Antibody Fv edits against ferrous iron transport protein A

The site on ferrous iron transport protein A, from a Saprospiraceae bacterium, poses a problem of mixed chemistry. Leucine, phenylalanine and proline side chains lie among lysines and a glutamate, so a binder must cover nonpolar surface while accommodating charges of both signs. Every structure and binding outcome reported here is computed, and none is measured.

Target sequence: MLYPKGKFLILGFKDPFLAARLIALGIYPGKELEIKRKALLGGAFYVEVDCCRFALREDELFGLELKQIPDAGAIV

Starting Fv: VH: QVHLVQSGAEVKKPGASVKVSCKASGYTFTFRAMHWVRQAPGQRLEWMGWILIQSGATRYSQKFQDRVTITRDTSASTAYMELSSLRSEDTAVYYCALIGLPGIDILGDIWGQGTMVTVSS VL: DIVMTQSPDSLAVSLGERATINCKSSQNLYDLLYGRNQLAWYQQKPGQPPKLLFYWASTRASGVPDRFSGSGSGTDFTLTISSLQAEDVAVYYCHQDYSLTWTFGGGTKVEIK

This is the structural model for those sequences.
Amino acid sequence: MLYPKGKFLILGFKDPFLAARLIALGIYPGKELEIKRKALLGGAFYVEVDCCRFALREDELFGLELKQIPDAGAIV
Amino acid sequence: QVHLVQSGAEVKKPGASVKVSCKASGYTFTFRAMHWVRQAPGQRLEWMGWILIQSGATRYSQKFQDRVTITRDTSASTAYMELSSLRSEDTAVYYCALIGLPGIDILGDIWGQGTMVTVSS
Amino acid sequence: DIVMTQSPDSLAVSLGERATINCKSSQNLYDLLYGRNQLAWYQQKPGQPPKLLFYWASTRASGVPDRFSGSGSGTDFTLTISSLQAEDVAVYYCHQDYSLTWTFGGGTKVEIK
């Protein structure tokens, strides 16, 4: 399954019903999120936010408004 | 229902600053980016920047980054756009907008009514 | 920044005839994460804010008449009005929401011939 690697900026919640849970995990607008890989089973994505890693379900990941940060991490 | 209500029209002299307010009603806007877009008479829409309401983080268009400041007051459900060192070319209607993904976002695309700013000597 | 180029700048079309508006982007707008082209079309009438017509290039917004259609992918996009009506006189803008910054096309003014 293809998915873009790299860092994303979280701009908002597309699914407000997930907001409280994601905020409690430290996943909220203004944070950077990196997709590390897709899990082999179960359709989860392993992501990193700050120094912490999480397994997010597809509906949780796609409940975020994400914009890919251009591959220029050396300058920002 | 969500509405964005902007402050009233302003007339400014060159070199002054203007601060336009945008108040959201009917919805908590803290989980969204709010955008600012302007349009000079007869001209194209120009994006100025966005603010992430929750954190206060901003991103500005390169054209405006030296003169624009976008802020918010979450307790008042209000965002502000301030443009400094005004010139006659800054005469325009200024819009705030909350943009969602209409297919999965219950809010859809919401624009303020616009604020006319006239800069004249 | 992604440059959005619309053509034509203005278009005069007889009532009931087809109007075609083109938009080109300087880079591919297909978002691999969401599987969608991050291209929208807006209609703007004088004294009003823009009104969303299409998102994801070809998905119709609520309340938009069937005579409007959006098509294209990647870098080339088209808005078509199959049978122009008097209320369709407006300026039409394409818009990219692919990057962290927004870009609008230069607009296409549609008038009745």

Residues are numbered sequentially along each chain, without an antibody numbering scheme. Each round is compared with the parent sequence, the best design up to that point.

Round 1. Light p.Tyr98Trp and p.Leu100Met are evaluated together, and the predicted effect on binding is unfavorable. In the parent's CDR-L3, Tyr98 grazes target Lys67, while Leu100 rests against target Leu9 and Lys67. The variant cannot be placed reliably, so its contacts are unknown. A larger ring or the loss of leucine's branched shape could each disturb the fit. The parent sequence stays.

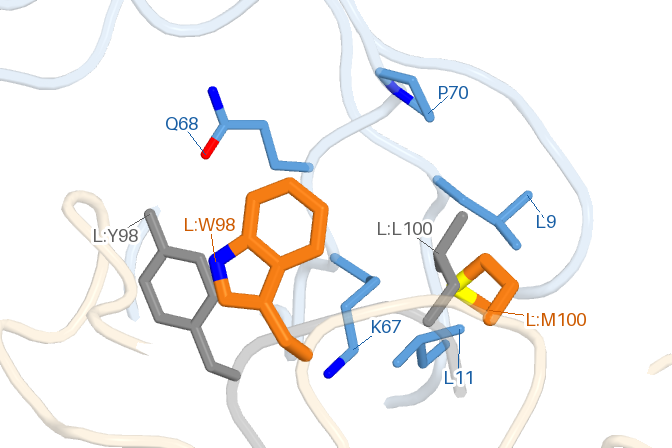
Light p.Tyr98Trp and p.Leu100Met near target Leu9, Leu11 and Lys67, with old side chains gray, new ones orange and target residues blue. Only one of the repeated predictions is pictured each time, with dashes for its possible hydrogen bonds; the discussion ignores those that don't recur across predictions.

Round 2. Incorporating heavy p.Trp50Leu and light p.Leu32Asp is predicted to reduce affinity sharply. Heavy Trp50, in CDR-H2, covers target Leu9 and Leu11, and light Leu32, in CDR-L1, meets target Pro4. No dependable complex emerges. Leucine may be too small to replace the broad indole, but the aspartate's share of the loss cannot be separated. Both edits are dropped.

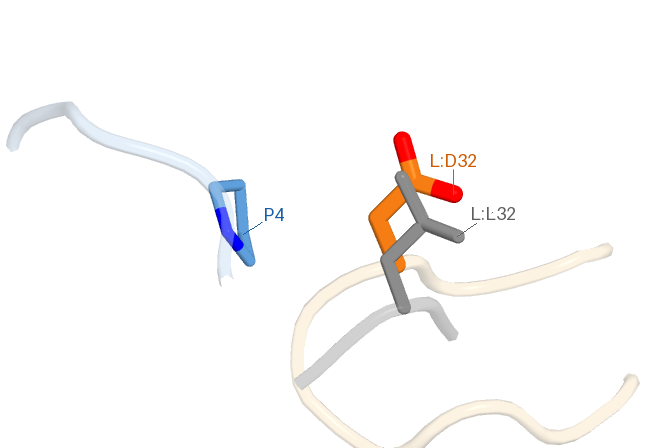
Light p.Leu32Asp beside target Pro4.

Round 3. The variant with heavy p.Ser55Lys, heavy p.Arg59Val and light p.Tyr34Ser is predicted to bind less strongly than the parent sequence. The heavy CDR-H2 positions are peripheral, with Ser55 brushing target Pro29 and Gly30, and Arg59 brushing target Leu9. Light Tyr34 lies against target Lys14 and Phe62 and hydrogen-bonds to the backbone of target Leu64 and Leu66. Serine lacks that reach, making it a plausible cause, although the pose is uncertain and no edit is isolated. None is kept.

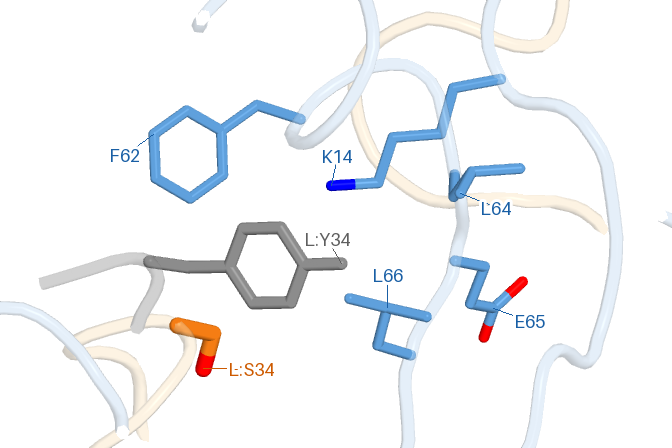
Light p.Tyr34Ser with target Lys14, Phe62, Leu64 and Leu66.

Round 4. The predicted binding call for heavy p.Phe31Met is essentially no change. In CDR-H1, Phe31 contacts target Phe13 and Ile23 and forms a backbone-to-backbone hydrogen bond with Phe13. Methionine keeps the side-chain contact with Phe13 and reaches target Pro16, but loses Ile23 and the hydrogen bond. This patch apparently accepts a flexible nonpolar chain in place of a ring. The parent sequence is retained.

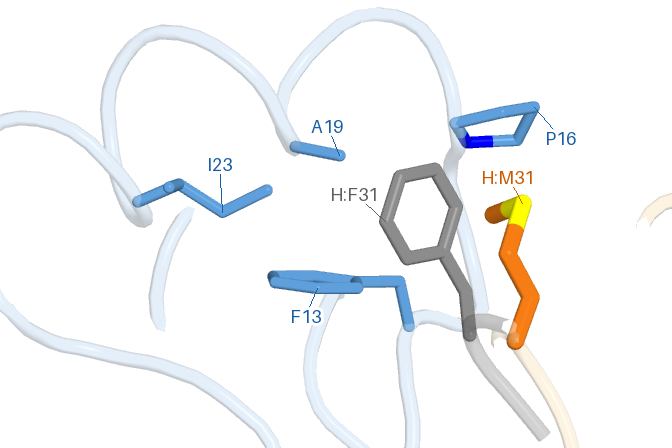
Heavy p.Phe31Met among target Phe13, Pro16, Ala19 and Ile23.

Round 5. For heavy p.Arg32Met, p.Ala33Tyr and p.Leu52Trp, the computed effect is strongly unfavorable for binding. In the parent, Arg32 and Ala33 of CDR-H1 only skim target Leu11, while Leu52 of CDR-H2 sits against target Leu11 and Pro29. The variant's position is unresolved. Two large rings arriving around the same leucine may crowd it, and the arginine's charge disappears as well. The set is discarded.

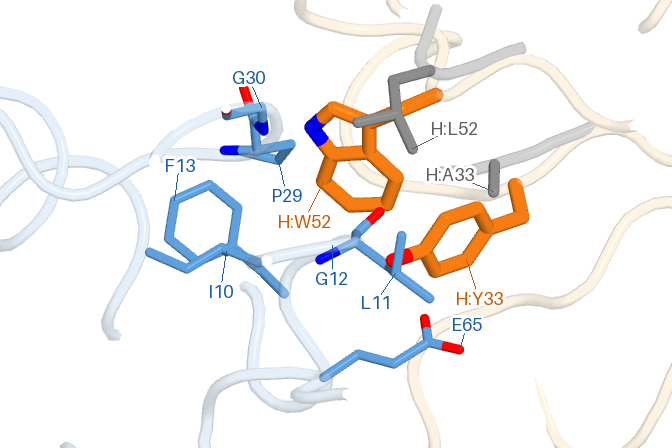
Heavy p.Leu52Trp and p.Ala33Tyr, laid onto the parent's pose, near target Leu11, Pro29 and Glu65.

Round 6. Light p.Tyr34Phe is evaluated alone, and the predicted call is unfavorable. The edit keeps the ring that meets target Lys14 and Phe62 and removes only the hydroxyl, yet the complex is no longer modelled with confidence. The likely explanation is that this hydroxyl supplies the hydrogen bonding to the backbone of target Leu64 and Leu66, which a bare ring cannot replace. Tyrosine stays.

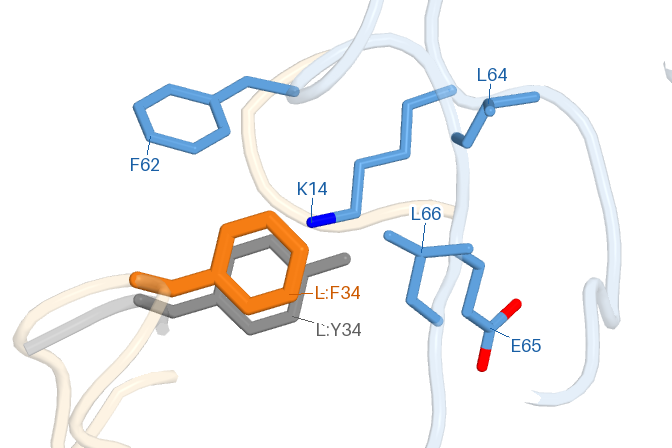
Light p.Tyr34Phe beside target Lys14, Phe62, Leu64 and Leu66.

Round 7. Introducing light p.Leu33Ser and p.Leu100Tyr is expected to lower affinity greatly. Light Leu33, in CDR-L1, nestles among target Pro4, Phe8, Phe62 and Leu66, a nonpolar cluster that a small polar serine would fill poorly. Tyrosine also adds bulk where Leu100 meets target Leu9 and Lys67. Without a trustworthy pose, both explanations remain inferences, and neither edit is kept.

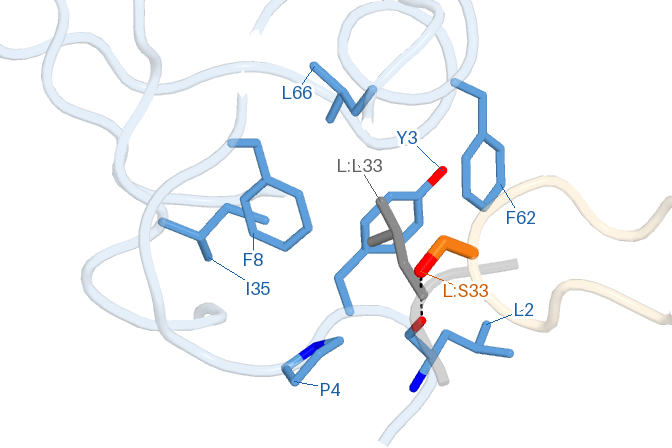
Light p.Leu33Ser among target Pro4, Phe8, Phe62 and Leu66.

Round 8. A variant carrying heavy p.Ser55His, heavy p.Leu101Gln and light p.Leu100Tyr binds less strongly than the parent sequence in the prediction. Heavy Ser55 has only marginal contact, but heavy Leu101, in CDR-H3, lies against target Lys14, probably along its hydrocarbon stem. Glutamine would make that contact more polar. The new arrangement is uncertain, and the recurrence of light Tyr100 in a weaker variant is only suggestive. The parent sequence stands.

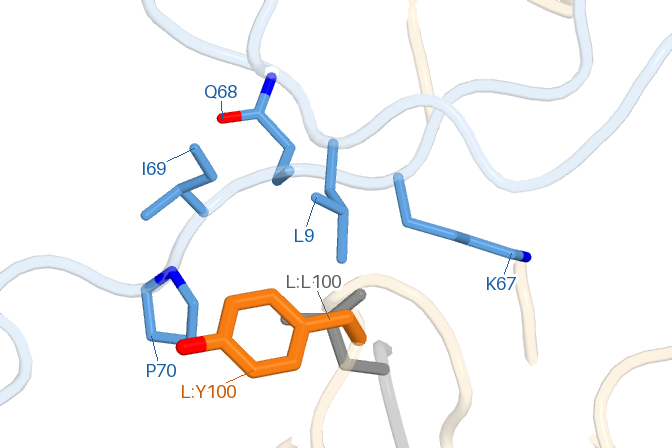
Light p.Leu100Tyr near target Leu9, Lys67 and Pro70.

Round 9. For heavy p.Phe31Leu, heavy p.Ala33Val and light p.Tyr98Glu, the modelled binding call is about even. Heavy Leu31 preserves the backbone hydrogen bond and nonpolar contact with target Phe13, while giving up target Ile23. Heavy Val33 still only grazes target Leu11, and now Glu65 too. Light Glu98 remains at the fringe of target Lys67 and forms no salt bridge, so complementary charge brings no evident benefit. The edits are not adopted.

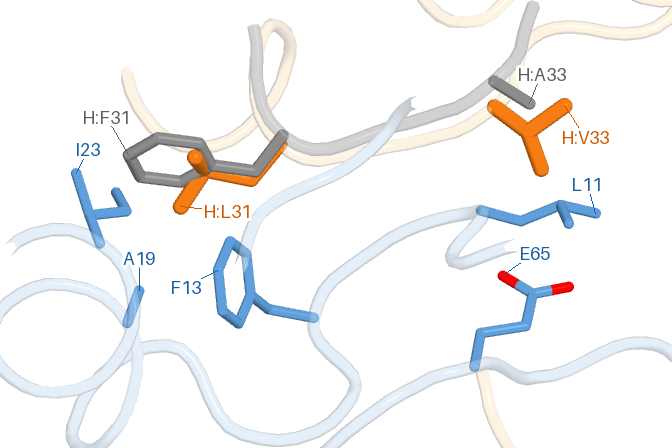
Heavy p.Phe31Leu and p.Ala33Val with target Leu11, Phe13, Ile23 and Glu65.

Round 10. Heavy p.Phe31Asn with light p.Ser99Glu and p.Leu100Asp has a strongly unfavorable predicted effect on binding. Asparagine puts a polar amide at the target Phe13 patch, where methionine and leucine are tolerated. Light Ser99 scarcely meets target Lys67, and although new acids might attract that lysine, Asp100 sacrifices the leucine facing target Leu9. Lost nonpolar contact is a reasonable reading, but no reliable structure confirms it. The parent sequence continues.

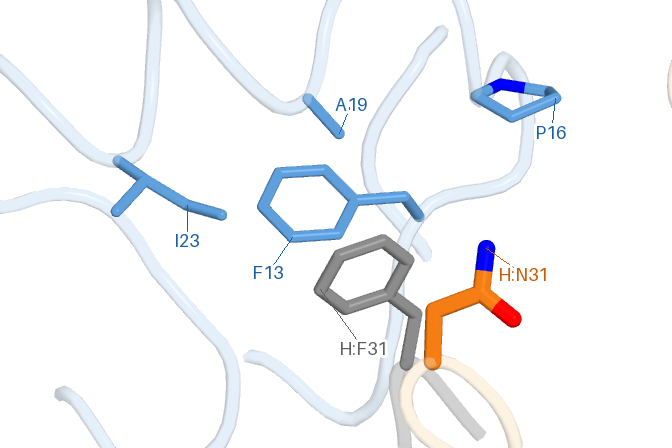
Heavy p.Phe31Asn, laid onto the parent's pose, near target Phe13, Pro16 and Ile23.

Round 11. Heavy p.Ile99Asp and light p.Leu32Glu are evaluated jointly, and the predicted call is strongly favorable. Heavy Ile99, in CDR-H3, has no persistent target contact, and its replacement lies near the like charge of target Glu65. Light Glu32 keeps only a glancing contact with target Pro4. These local changes do not explain the gain.

Elsewhere, heavy Phe31, Gln54 and Ile104 pick up target Pro16, Pro29 and Asp15, respectively, while heavy Trp50 loses target Leu11 and light Tyr34 loses target Lys14. The interface may be resettling, though neither edit can be credited alone. Both enter the parent sequence.

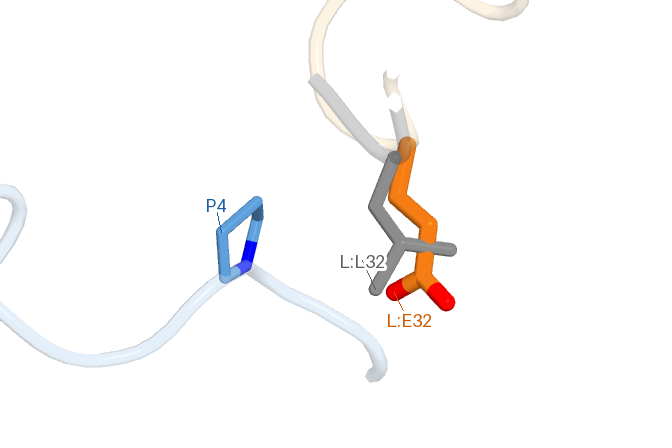
Light p.Leu32Glu beside target Pro4.

Round 12. Incorporating heavy p.Ala33Glu and p.Asp99Pro is predicted to cut affinity substantially. Glu33 replaces a light touch on target Leu11 with a negative charge near target Glu65, while Pro99 makes no lasting contact. Heavy Arg32 also loses a hydrogen bond to the target Phe13 backbone, and heavy Asp105 leaves target Pro16. Repulsion or a reshaped CDR-H3 could be responsible, but proximity to Glu65 is not a sufficient explanation, since the parent's Asp99 shares it. Neither edit is retained.

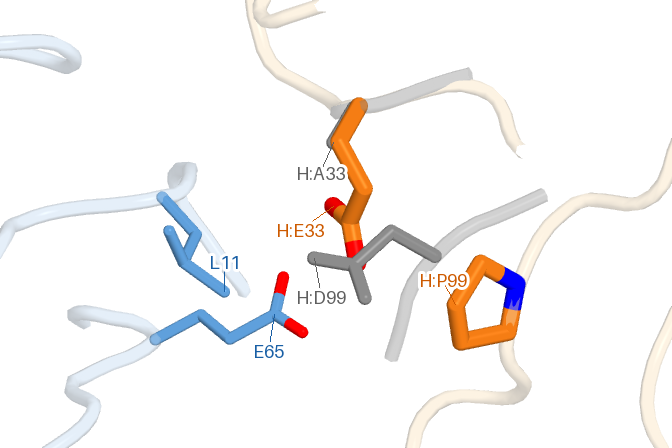
Heavy p.Ala33Glu and p.Asp99Pro with target Leu11 and Glu65.

Round 13. The variant with heavy p.Ala33Pro, heavy p.Pro102Gln and light p.Gly35Gln is predicted to bind more strongly than the parent sequence. Heavy Pro33 turns alanine's marginal contact with target Leu11 into a full one, and heavy Trp50 regains that leucine. Heavy Gln102, in CDR-H3, reaches target Glu65 where proline had no steady partner, although heavy Ile104 loses target Asp15. Light position 35 stays out of regular contact. Tighter packing around Leu11 plausibly contributes, but the gain belongs to the set, which is carried forward whole.

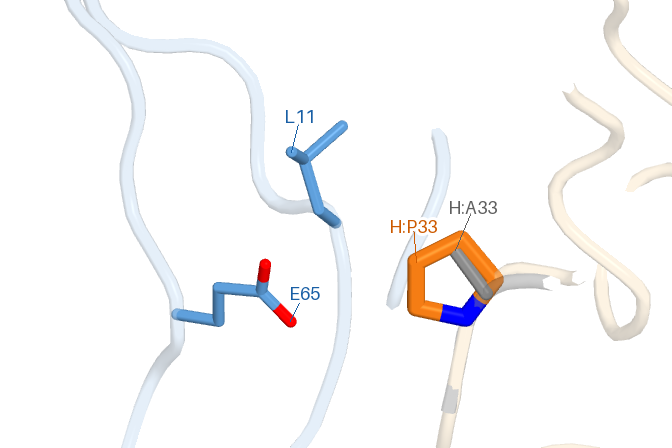
Heavy p.Ala33Pro with target Leu11 and Glu65.

Round 14. The predicted binding call for heavy p.Pro33Glu with light p.Tyr34Met and p.Leu100Trp is a large loss. Glutamate replaces the compact ring against target Leu11, methionine cannot reproduce tyrosine's hydrogen bonding to the target Leu64 and Leu66 backbone, and tryptophan enlarges the residue facing target Leu9 and Lys67. Any of these could contribute, and the variant yields no credible pose to distinguish them. The parent sequence is unchanged.

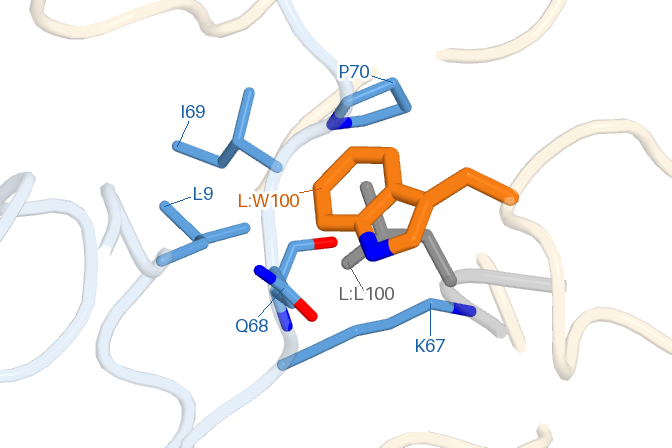
Light p.Leu100Trp near target Leu9, Lys67 and Pro70.

Round 15. For heavy p.Leu52Tyr with light p.Asp97Leu and p.Leu100Met, the computed effect on binding is markedly unfavorable. Light Asp97, in CDR-L3, lies near target Glu65 but makes a salt bridge and a backbone hydrogen bond with target Lys67. Leucine cannot keep the salt bridge. Tyrosine may crowd target Leu11 at heavy position 52, and methionine alters the fit at target Leu9. The binding geometry is undetermined, and all three edits are dropped.

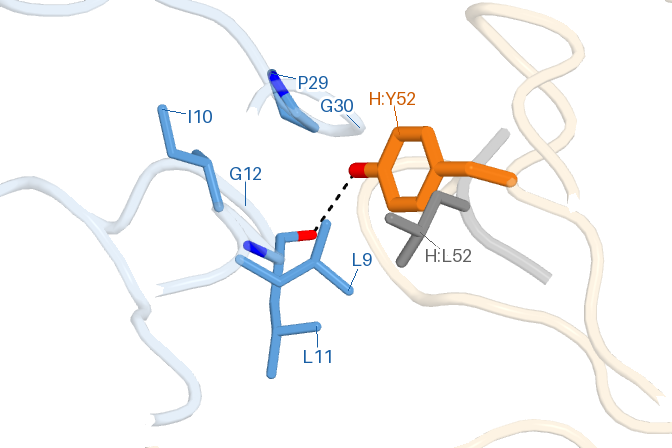
Heavy p.Leu52Tyr near target Leu11, Pro29 and Gly30.

Round 16. Heavy p.Gln54Phe is evaluated on its own, and the predicted call is favorable. In CDR-H2, Gln54 lies against target Tyr28 and Pro29. Phenylalanine keeps those contacts and extends to target Phe13 and Ile23. The gain probably comes from replacing a polar amide with a ring that covers more of this aromatic and aliphatic patch. The edit is kept.

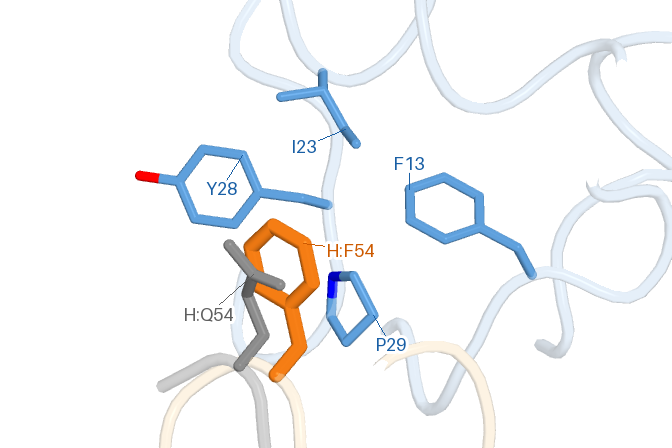
Heavy p.Gln54Phe among target Phe13, Ile23, Tyr28 and Pro29.

The best design overall carries heavy p.Ala33Pro, p.Gln54Phe, p.Ile99Asp and p.Pro102Gln with light p.Leu32Glu and p.Gly35Gln. It is predicted to bind far better than the starting Fv, with a confidently modelled interface. In that model, heavy Arg32 forms a salt bridge with target Glu65, and heavy Gln102 contacts and hydrogen-bonds to target Lys14.

Final Fv: VH: QVHLVQSGAEVKKPGASVKVSCKASGYTFTFRPMHWVRQAPGQRLEWMGWILIFSGATRYSQKFQDRVTITRDTSASTAYMELSSLRSEDTAVYYCALDGLQGIDILGDIWGQGTMVTVSS VL: DIVMTQSPDSLAVSLGERATINCKSSQNLYDELYQRNQLAWYQQKPGQPPKLLFYWASTRASGVPDRFSGSGSGTDFTLTISSLQAEDVAVYYCHQDYSLTWTFGGGTKVEIK

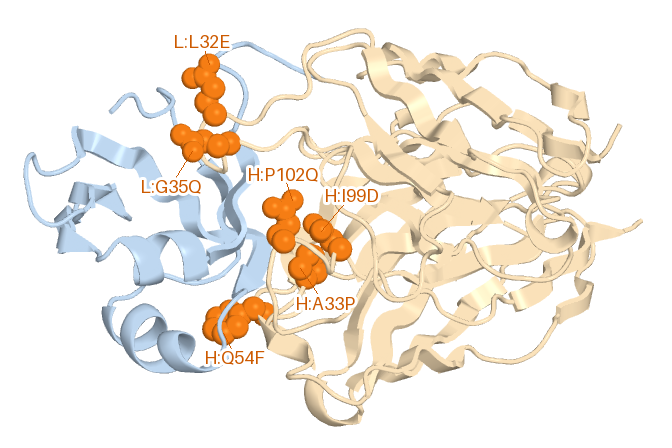
The final complex, with the target pale blue, the binder pale orange and side chains that differ from the start as orange spheres.

The predictions favor nonpolar coverage held in place by specific polar contacts. Single edits give the clearest evidence: phenylalanine at heavy 54 suits the target Phe13, Ile23, Tyr28 and Pro29 patch, light 34 needs its tyrosine, apparently to bond with the target backbone, and heavy 31 accepts methionine as well as phenylalanine.

Combined edits and modelled contacts further favor heavy Pro33, Trp50 and Leu52 around target Leu11, light Leu33 in the target Phe8 and Phe62 cluster, and light Leu100 against target Leu9. Light Asp97 and heavy Arg32 supply opposite charges for target Lys67 and Glu65. Heavy Asp99 and light Glu32 are favored as a pair, for reasons the contacts leave open. With the caution that these changes are never isolated, the predictions argue against large rings at heavy 52 or light 100, glutamate at heavy 33, and small polar residues at heavy 31, light 33 or light 100.